Designing an antibody against the RNA-binding protein KhpA

How does an antibody grip a surface crowded with charge? This site on KhpA, from Candidatus Beckwithbacteria bacterium, spans helix, strands and loops, and mixes many glutamates with a few basic and hydrophobic residues. Polar groups that give up water on binding need something in return.

Target sequence: MQELLHYILEGIVDHPEDIEIRGNESEFGFINLEVKVNPEDMGKVIGKRGQTIGAIRKLLRVKAIKLGKRFQLTLLDEQQKD

Starting antibody Fv: VH: QVQLVQSGAEVKKPGSSVKVSCKASGGFSSLTAISWVRQAPGQGLEWMGWINPKKGKTNYAQKFQGRVIITADESSNTAYMELNSLKSEDTAVYYCAKHQEWIIIGREIYFSGALGIWGQGTMVTVSS VL: DIVLTQTPLSLPVSLGDQASISCRSSQSVLHSDGNNYLHWYLQKPGQSPKLLIYKASNRASGVPDRFSGSGSGTDFTLKISRVEAEDLGVYFCSQSDVGGRQTFGAGTKLELK

Structure prediction before any mutation:
Amino acid sequence: MQELLHYILEGIVDHPEDIEIRGNESEFGFINLEVKVNPEDMGKVIGKRGQTIGAIRKLLRVKAIKLGKRFQLTLLDEQQKD
Amino acid sequence: QVQLVQSGAEVKKPGSSVKVSCKASGGFSSLTAISWVRQAPGQGLEWMGWINPKKGKTNYAQKFQGRVIITADESSNTAYMELNSLKSEDTAVYYCAKHQEWIIIGREIYFSGALGIWGQGTMVTVSS
Amino acid sequence: DIVLTQTPLSLPVSLGDQASISCRSSQSVLHSDGNNYLHWYLQKPGQSPKLLIYKASNRASGVPDRFSGSGSGTDFTLKISRVEAEDLGVYFCSQSDVGGRQTFGAGTKLELK
């Protein structure tokens, strides 16, 4: 799953060196994925009305079904305030 | 579900080496990292290093650099820790433990997070 | 290197007491993902350490809700709302960095008066 995600992100972003993917798997086979990209690339990853990130989630869901896993994908926003 | 089962207790002389095994019942993936942590009698915990068995990548604590060799055999789902040039202060229980979490930065994988699953421990006694 | 200082080193209690254990880090354990990578383990006599709390406040699977973790940056606390006999043992705080390096506090022994 993470290899597919990284491959897709490298093809979309202008700053692939800034890609960070964090993950863990619960004992119940649930995979949590968190992605950080350069702030200039956030719009490219999300896409209009979230269509790009939605498509990424759909592709990852197909891979997750093949592996017998469930997952959640979160895109971290660096410009967030407390 | 995932269990880490370690080899039995060992008694060693100073100057010799010890190799402790840690078998993972759930096997290894490219996202698996196994750490080694030791505990001298009545003392705290001391991290020695980790291995990503699938890729052979290791990271050693500075204190053990040059004396510890951490390896793995994917076919047997077993990680190993070898400690050379043993001294009496190396007498300890040696644990293997699995990292909960991984991170990819650029093209490198790292293993952050807590040690979620621990082996039962292997007592290594170094005495003359 | 990061140093973790636990207080107290020994904590005598009666069953049913509240207990509070402190862990202070010489440097911030806050990572760029917004999480504090400070963890708590319990080692019961004759057993391996067991993970209780990860990333400051998240209970590991199977850990009773009488255990709670709090804090941020450099100052962290583990609380036990009502101590039970199975909670006796040594509590270690730990930090992990992005490279997977681990450091441990010296431990706090929770024991009966």

Every structure here, and every gain, loss or tie, is a computed estimate rather than a measurement. Numbering is sequential along each chain. Antibody residues are marked heavy or light, and unmarked residues belong to the target.

1. What does heavy L31Q + Q100L do to the starting design? Heavy L31, in CDR-H1, rests against Q2, while heavy Q100, in CDR-H3, grazes G23, N24 and E25. The modelled interaction is about as strong as before, so the start remains the running best. Heavy Q31 adds a hydrogen bond to Q2, but heavy W102 loses packing against I21, R22 and L33, which may cancel the benefit.

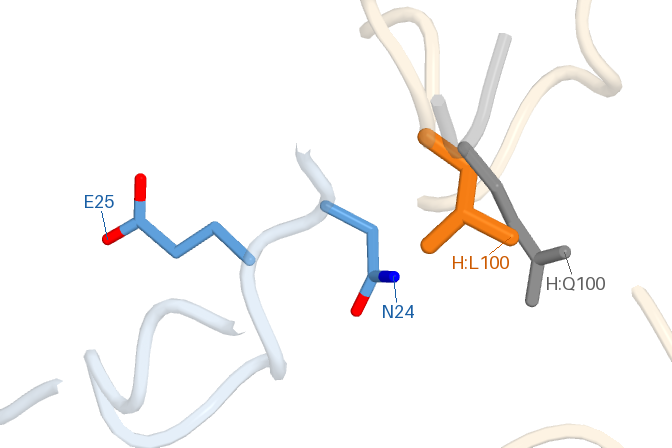
Heavy Q100L is shown near N24 and E25, with the old side chain gray, the new one orange and target residues blue. Each close-up shows one of several predicted models, with close polar atoms joined by dashes; a bond that most other predictions lack is treated as absent in the text.

2. How does heavy L31H + light D33W fare? The leucine touches Q2, and the CDR-L1 aspartate forms a salt bridge with R22 while lying near the like-charged E34. This mutant is far superior by the score and becomes the running best. Heavy H31 hydrogen-bonds to E25, which also gains a salt bridge with heavy K98 and a backbone bond with heavy Q100. Light W33 hydrogen-bonds to E20 and spreads over E20, R22, E34, V35, K36 and L76. Anchoring E25, relieving repulsion and covering more surface could all contribute.

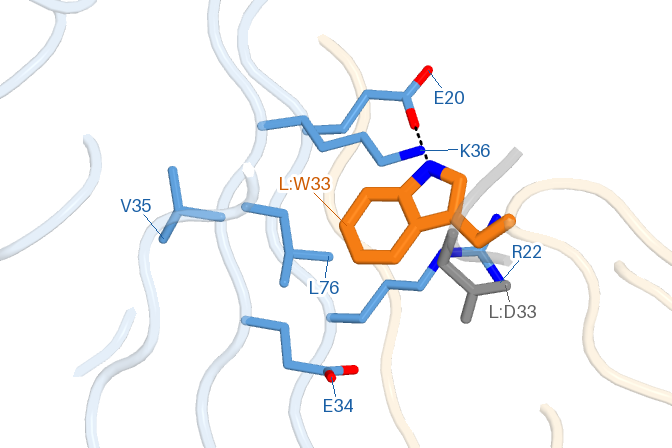
Light D33W is shown with E20, R22, E34, V35, K36 and L76.

3. What follows from heavy I103V + G106S in CDR-H3? The isoleucine leans on R22, and the glycine backbone hydrogen-bonds to H6. The score hardly moves, and neither substitution is kept. Valine still reaches R22, suggesting that a smaller aliphatic group suffices, while serine loses the H6 bond and only brushes E17 and I19.

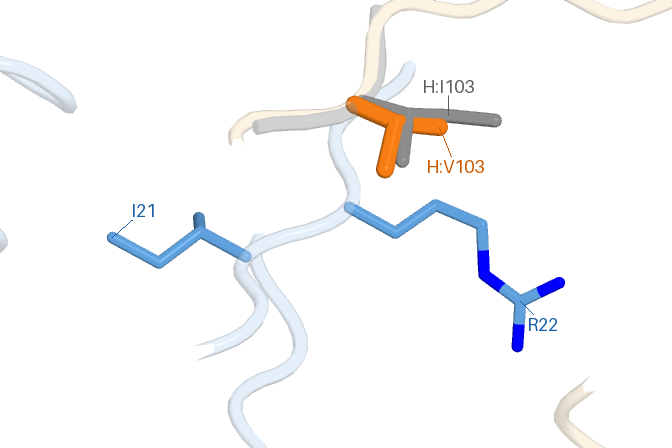
Heavy I103V is shown beside I21 and R22.

4. Heavy Q100 now pairs with the E25 backbone, and light W33 covers the patch around E34, so what comes of heavy Q100L + light W33N? The result is roughly a tie, and the running best stands. The backbone bond disappears, but light N33 touches R22 and hydrogen-bonds to E34, while light H31 and light S32 bond to R22 and E20 respectively. Polar contacts can apparently stand in for the large ring here.

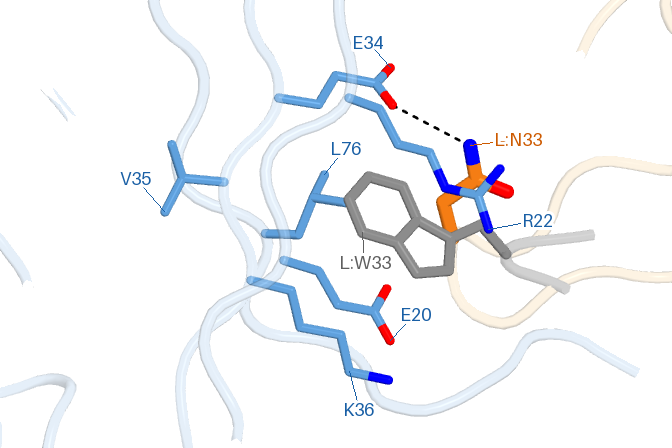
Light W33N is shown among E20, R22, E34, V35, K36 and L76.

5. How does the target respond to heavy S30G + H31D? In CDR-H1, the serine hydrogen-bonds to Q2 and E3, and the histidine to E25. The modelled interaction gets much weaker. Glycine makes no lasting contact, and aspartate bonds to Q2 but brings its negative charge close to E3. Lost bonds and repulsion probably outweigh new salt bridges from heavy K54 and heavy K55 to E3.

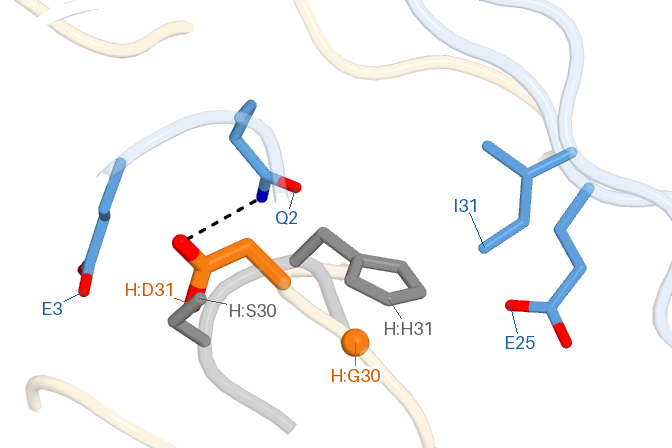
Heavy S30G + H31D is shown with Q2, E3, E25 and I31.

6. What about heavy H31K + light S32V, which replaces hydrogen-bond partners of E25 and R22 respectively? By the score, the mutant is far inferior. Its position on the target cannot be predicted reliably, so contacts offer no explanation, and either substitution could be responsible.

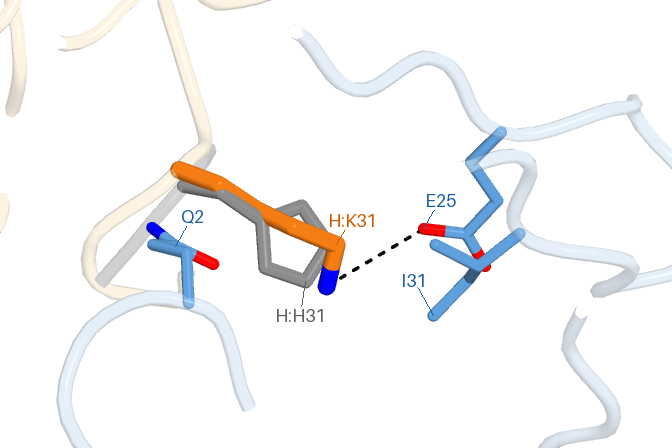
Heavy H31K is shown with Q2, E25 and I31.

7. Light S32 hydrogen-bonds to R22, so what does light S32D do alone? Predicted strength stays about level, and serine is retained. Despite their opposite charges, the aspartate only skims R22. The serine's bond seems dispensable, or is offset by new bonds from heavy H31 to Q2 and heavy G106 to I19.

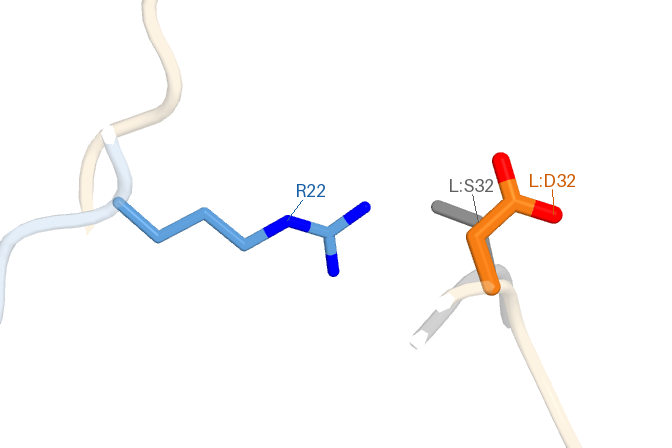
Light S32D is shown next to R22.

8. Where does heavy S30D + light Y37F lead? The serine hydrogen-bonds to Q2 and E3, and the CDR-L1 tyrosine to R22. The modelled interaction gets weaker. Those bonds vanish, heavy D30 sits near the acidic E3, and the salt bridge from heavy K98 to E25 is lost. Missing hydroxyls and charge repulsion are both plausible causes.

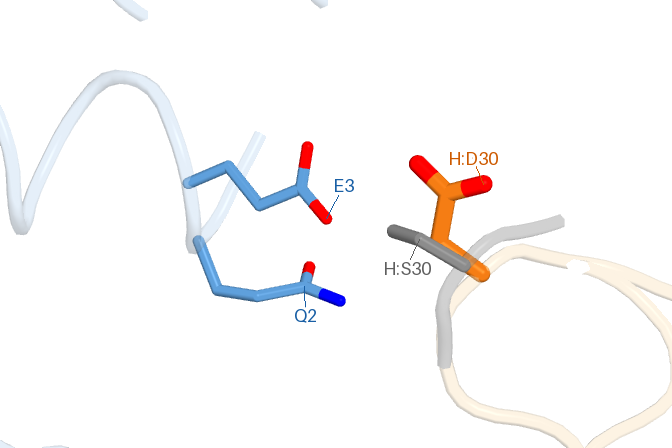
Heavy S30D is shown near Q2 and E3.

9. What happens with heavy I103E + light Y37R, given that the isoleucine lies against R22 and the tyrosine hydrogen-bonds to it? This pair is far inferior by the score. Heavy E103 touches R22 without forming a salt bridge, light R37 finds no stable partner, and light S32 loses its bond to R22. The likely cost is that R22 is left with poorer polar support.

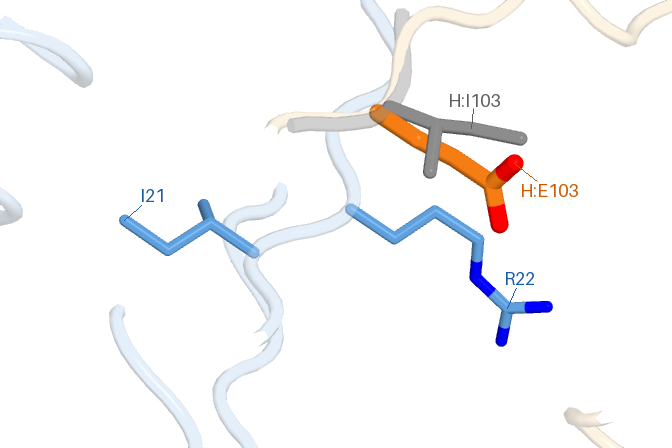
Heavy I103E is shown beside I21 and R22.

10. How do the tyrosines of heavy H31Y + W102Y perform? The histidine bonds to E25, while the CDR-H3 tryptophan pairs with the G23 backbone and contacts Q2, N24, E25, I31 and L33. The outcome is a weaker modelled interaction. Heavy Y31 rests on Q2 without the E25 bond. Heavy Y102 holds Q2 and G23 but gives up the rest, perhaps because a single ring cannot span that surface.

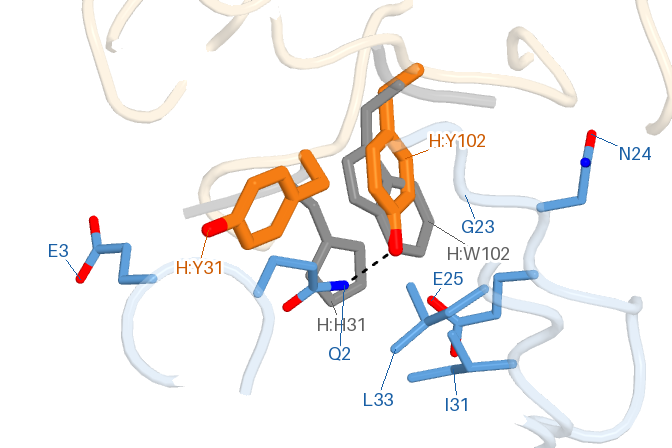
Heavy H31Y + W102Y is shown with Q2, E3, G23, N24, E25, I31 and L33.

11. What is the effect of heavy I104F, at a CDR-H3 position that touches Q2 and pairs with the I21 backbone? The modelled interaction gets stronger, making this the running best. Phenylalanine preserves the backbone bond and extends the packing to E3, H6 and I21, and heavy W102 gains a hydrogen bond to Q2. This lone substitution earns the credit, probably because its ring fills space between the target's helix and strand.

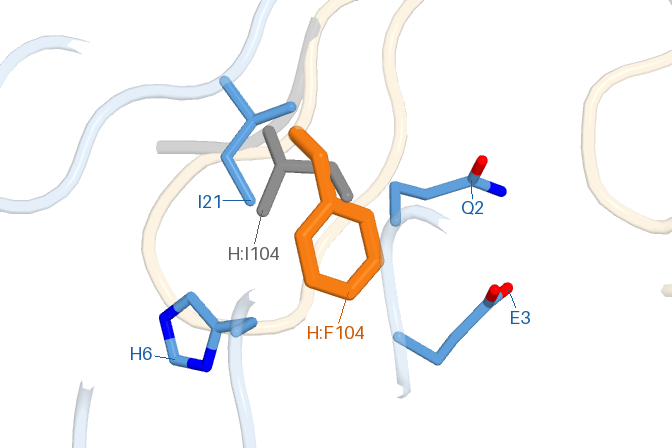
Heavy I104F is shown with Q2, E3, H6 and I21.

12. What does heavy W102V + light W33N bring? The heavy tryptophan covers the surface around G23, and the light one the patch around E34. The mutant proves far inferior by the score, and no dependable model of the complex emerges. Since light W33N is tolerated in mutant 4, suspicion falls on shrinking heavy W102, although that change is not tested alone.

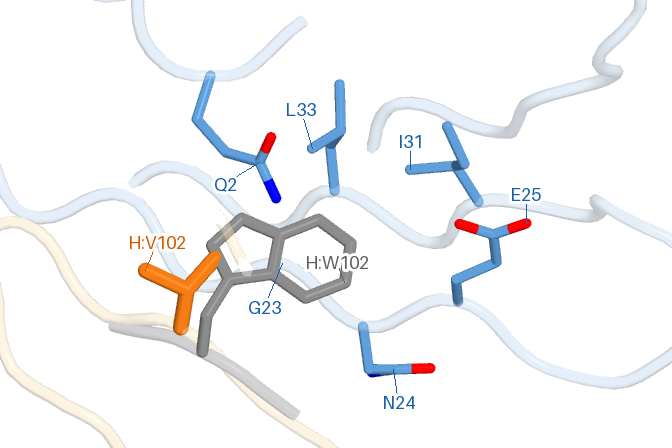
Heavy W102V is shown with Q2, G23, N24, E25, I31 and L33.

13. How does heavy I103L + S112Q compare? Within CDR-H3, the isoleucine contacts R22 and the serine has no regular target partner. The mutant is superior by the score, and both substitutions enter the running best. Leucine stays against R22, glutamine just reaches it, and heavy E101 gains packing and a salt bridge with it. Either substitution might help by subtly repositioning the loop.

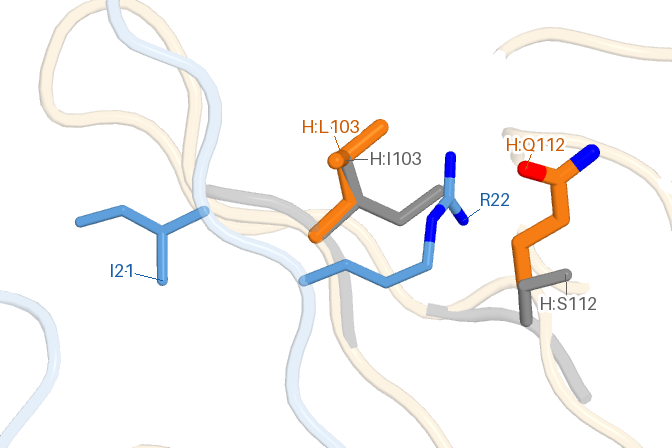
Heavy I103L + S112Q is shown near I21 and R22.

14. Does heavy N52L + light V29L matter, when neither the CDR-H2 asparagine nor the CDR-L1 valine consistently touches the target? It does: the modelled interaction weakens. The leucines make no stable target contact either, though heavy W102 loses its hydrogen bond to Q2. An indirect effect on loop shape is possible, but the contacts explain little.

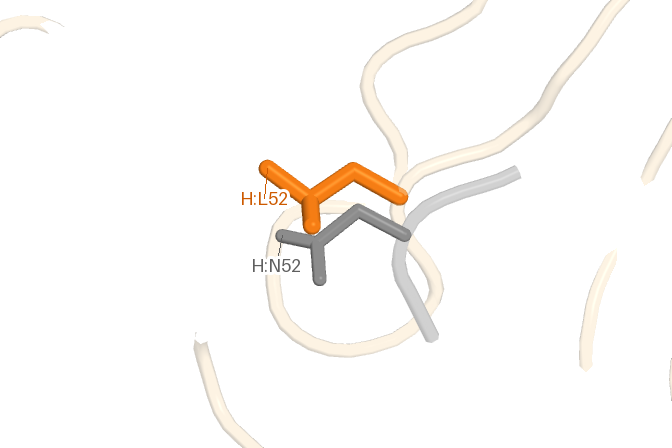
Heavy N52L is shown with no target residue close enough to draw.

15. What results from heavy I105R + F111L in CDR-H3? The isoleucine lies against E20, and the phenylalanine has no persistent target contact. The score is essentially unchanged, and the pair is not carried forward. Arginine keeps the packing and adds a salt bridge to E20, while leucine remains unengaged. The cost of stripping water from the charges may absorb the gain.

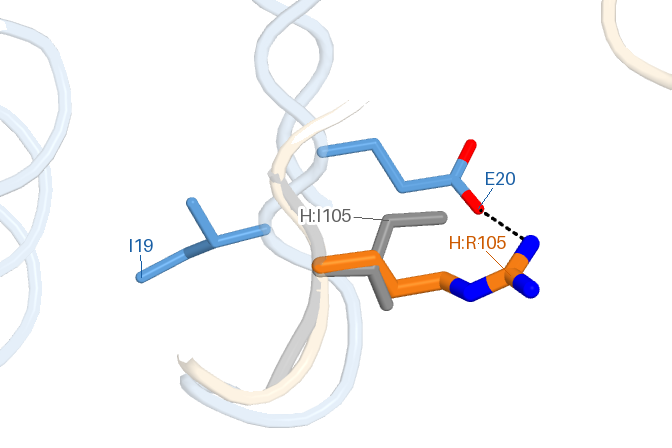
Heavy I105R is shown beside I19 and E20.

16. How does heavy W102Y + light W33D turn out, replacing the tryptophans that cover the G23 and E34 regions? A much weaker modelled interaction results. Tyrosine retains Q2 and G23 but loses N24, E25, I31 and L33. Aspartate trades broad packing for a salt bridge to R22, and heavy H31 loses its E25 bond. The bridge apparently cannot repay these losses.

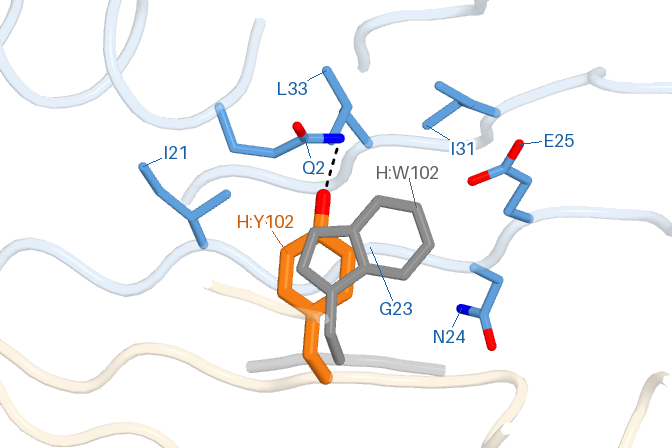
Heavy W102Y is shown with Q2, I21, G23, N24, E25, I31 and L33.

17. What does heavy G106K + light S61T change? The glycine now only grazes H6, and the CDR-L2 serine grazes F28. By the score it makes little difference, so the running best is kept. Lysine brushes H6, E17 and I19, and threonine brushes E27, suggesting that both remain peripheral.

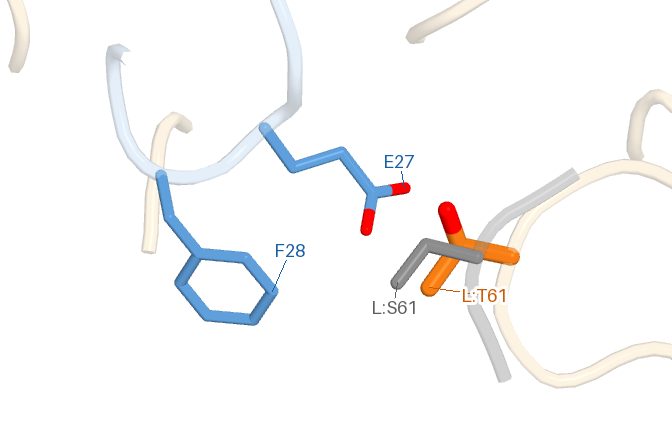
Light S61T is shown near E27 and F28.

The overall best is mutant 13, which carries heavy L31H + I103L + I104F + S112Q and light D33W. It is far superior to the start by the score, and its interface is predicted with confidence.

Final sequence: VH: QVQLVQSGAEVKKPGSSVKVSCKASGGFSSHTAISWVRQAPGQGLEWMGWINPKKGKTNYAQKFQGRVIITADESSNTAYMELNSLKSEDTAVYYCAKHQEWLFIGREIYFQGALGIWGQGTMVTVSS VL: DIVLTQTPLSLPVSLGDQASISCRSSQSVLHSWGNNYLHWYLQKPGQSPKLLIYKASNRASGVPDRFSGSGSGTDFTLKISRVEAEDLGVYFCSQSDVGGRQTFGAGTKLELK

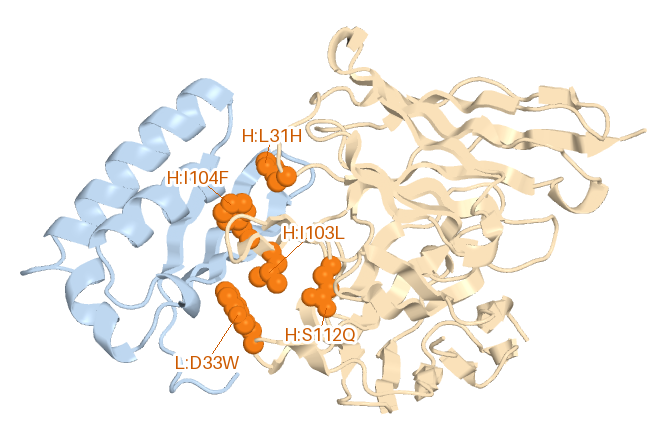
The whole final complex is shown with the target pale blue, the antibody pale orange and side chains that differ from the start as orange spheres.

The predictions favor a CDR-H3 that pairs with the target's strand, through backbone bonds from heavy Q100, heavy W102 and heavy F104 to E25, G23 and I21 respectively. They prefer tryptophan at heavy 102, an aliphatic residue at heavy 103 and, on the most direct evidence, phenylalanine at heavy 104. Light 33 suits tryptophan, although asparagine appears workable.

Around this core, the favored design places hydrogen-bonding side chains at heavy S30 for Q2 and E3, heavy H31 for E25, and light Y37 for R22. Salt bridges join heavy K98 to E25, heavy E101 to R22 and heavy R107 to E10.

The predictions discourage acidic residues at heavy 30 and 31, smaller residues at heavy 102, a return to aspartate at light 33, and replacing light Y37, though each warning rests on paired substitutions. They also show no clear reward for simply placing an opposite charge beside E20 or R22.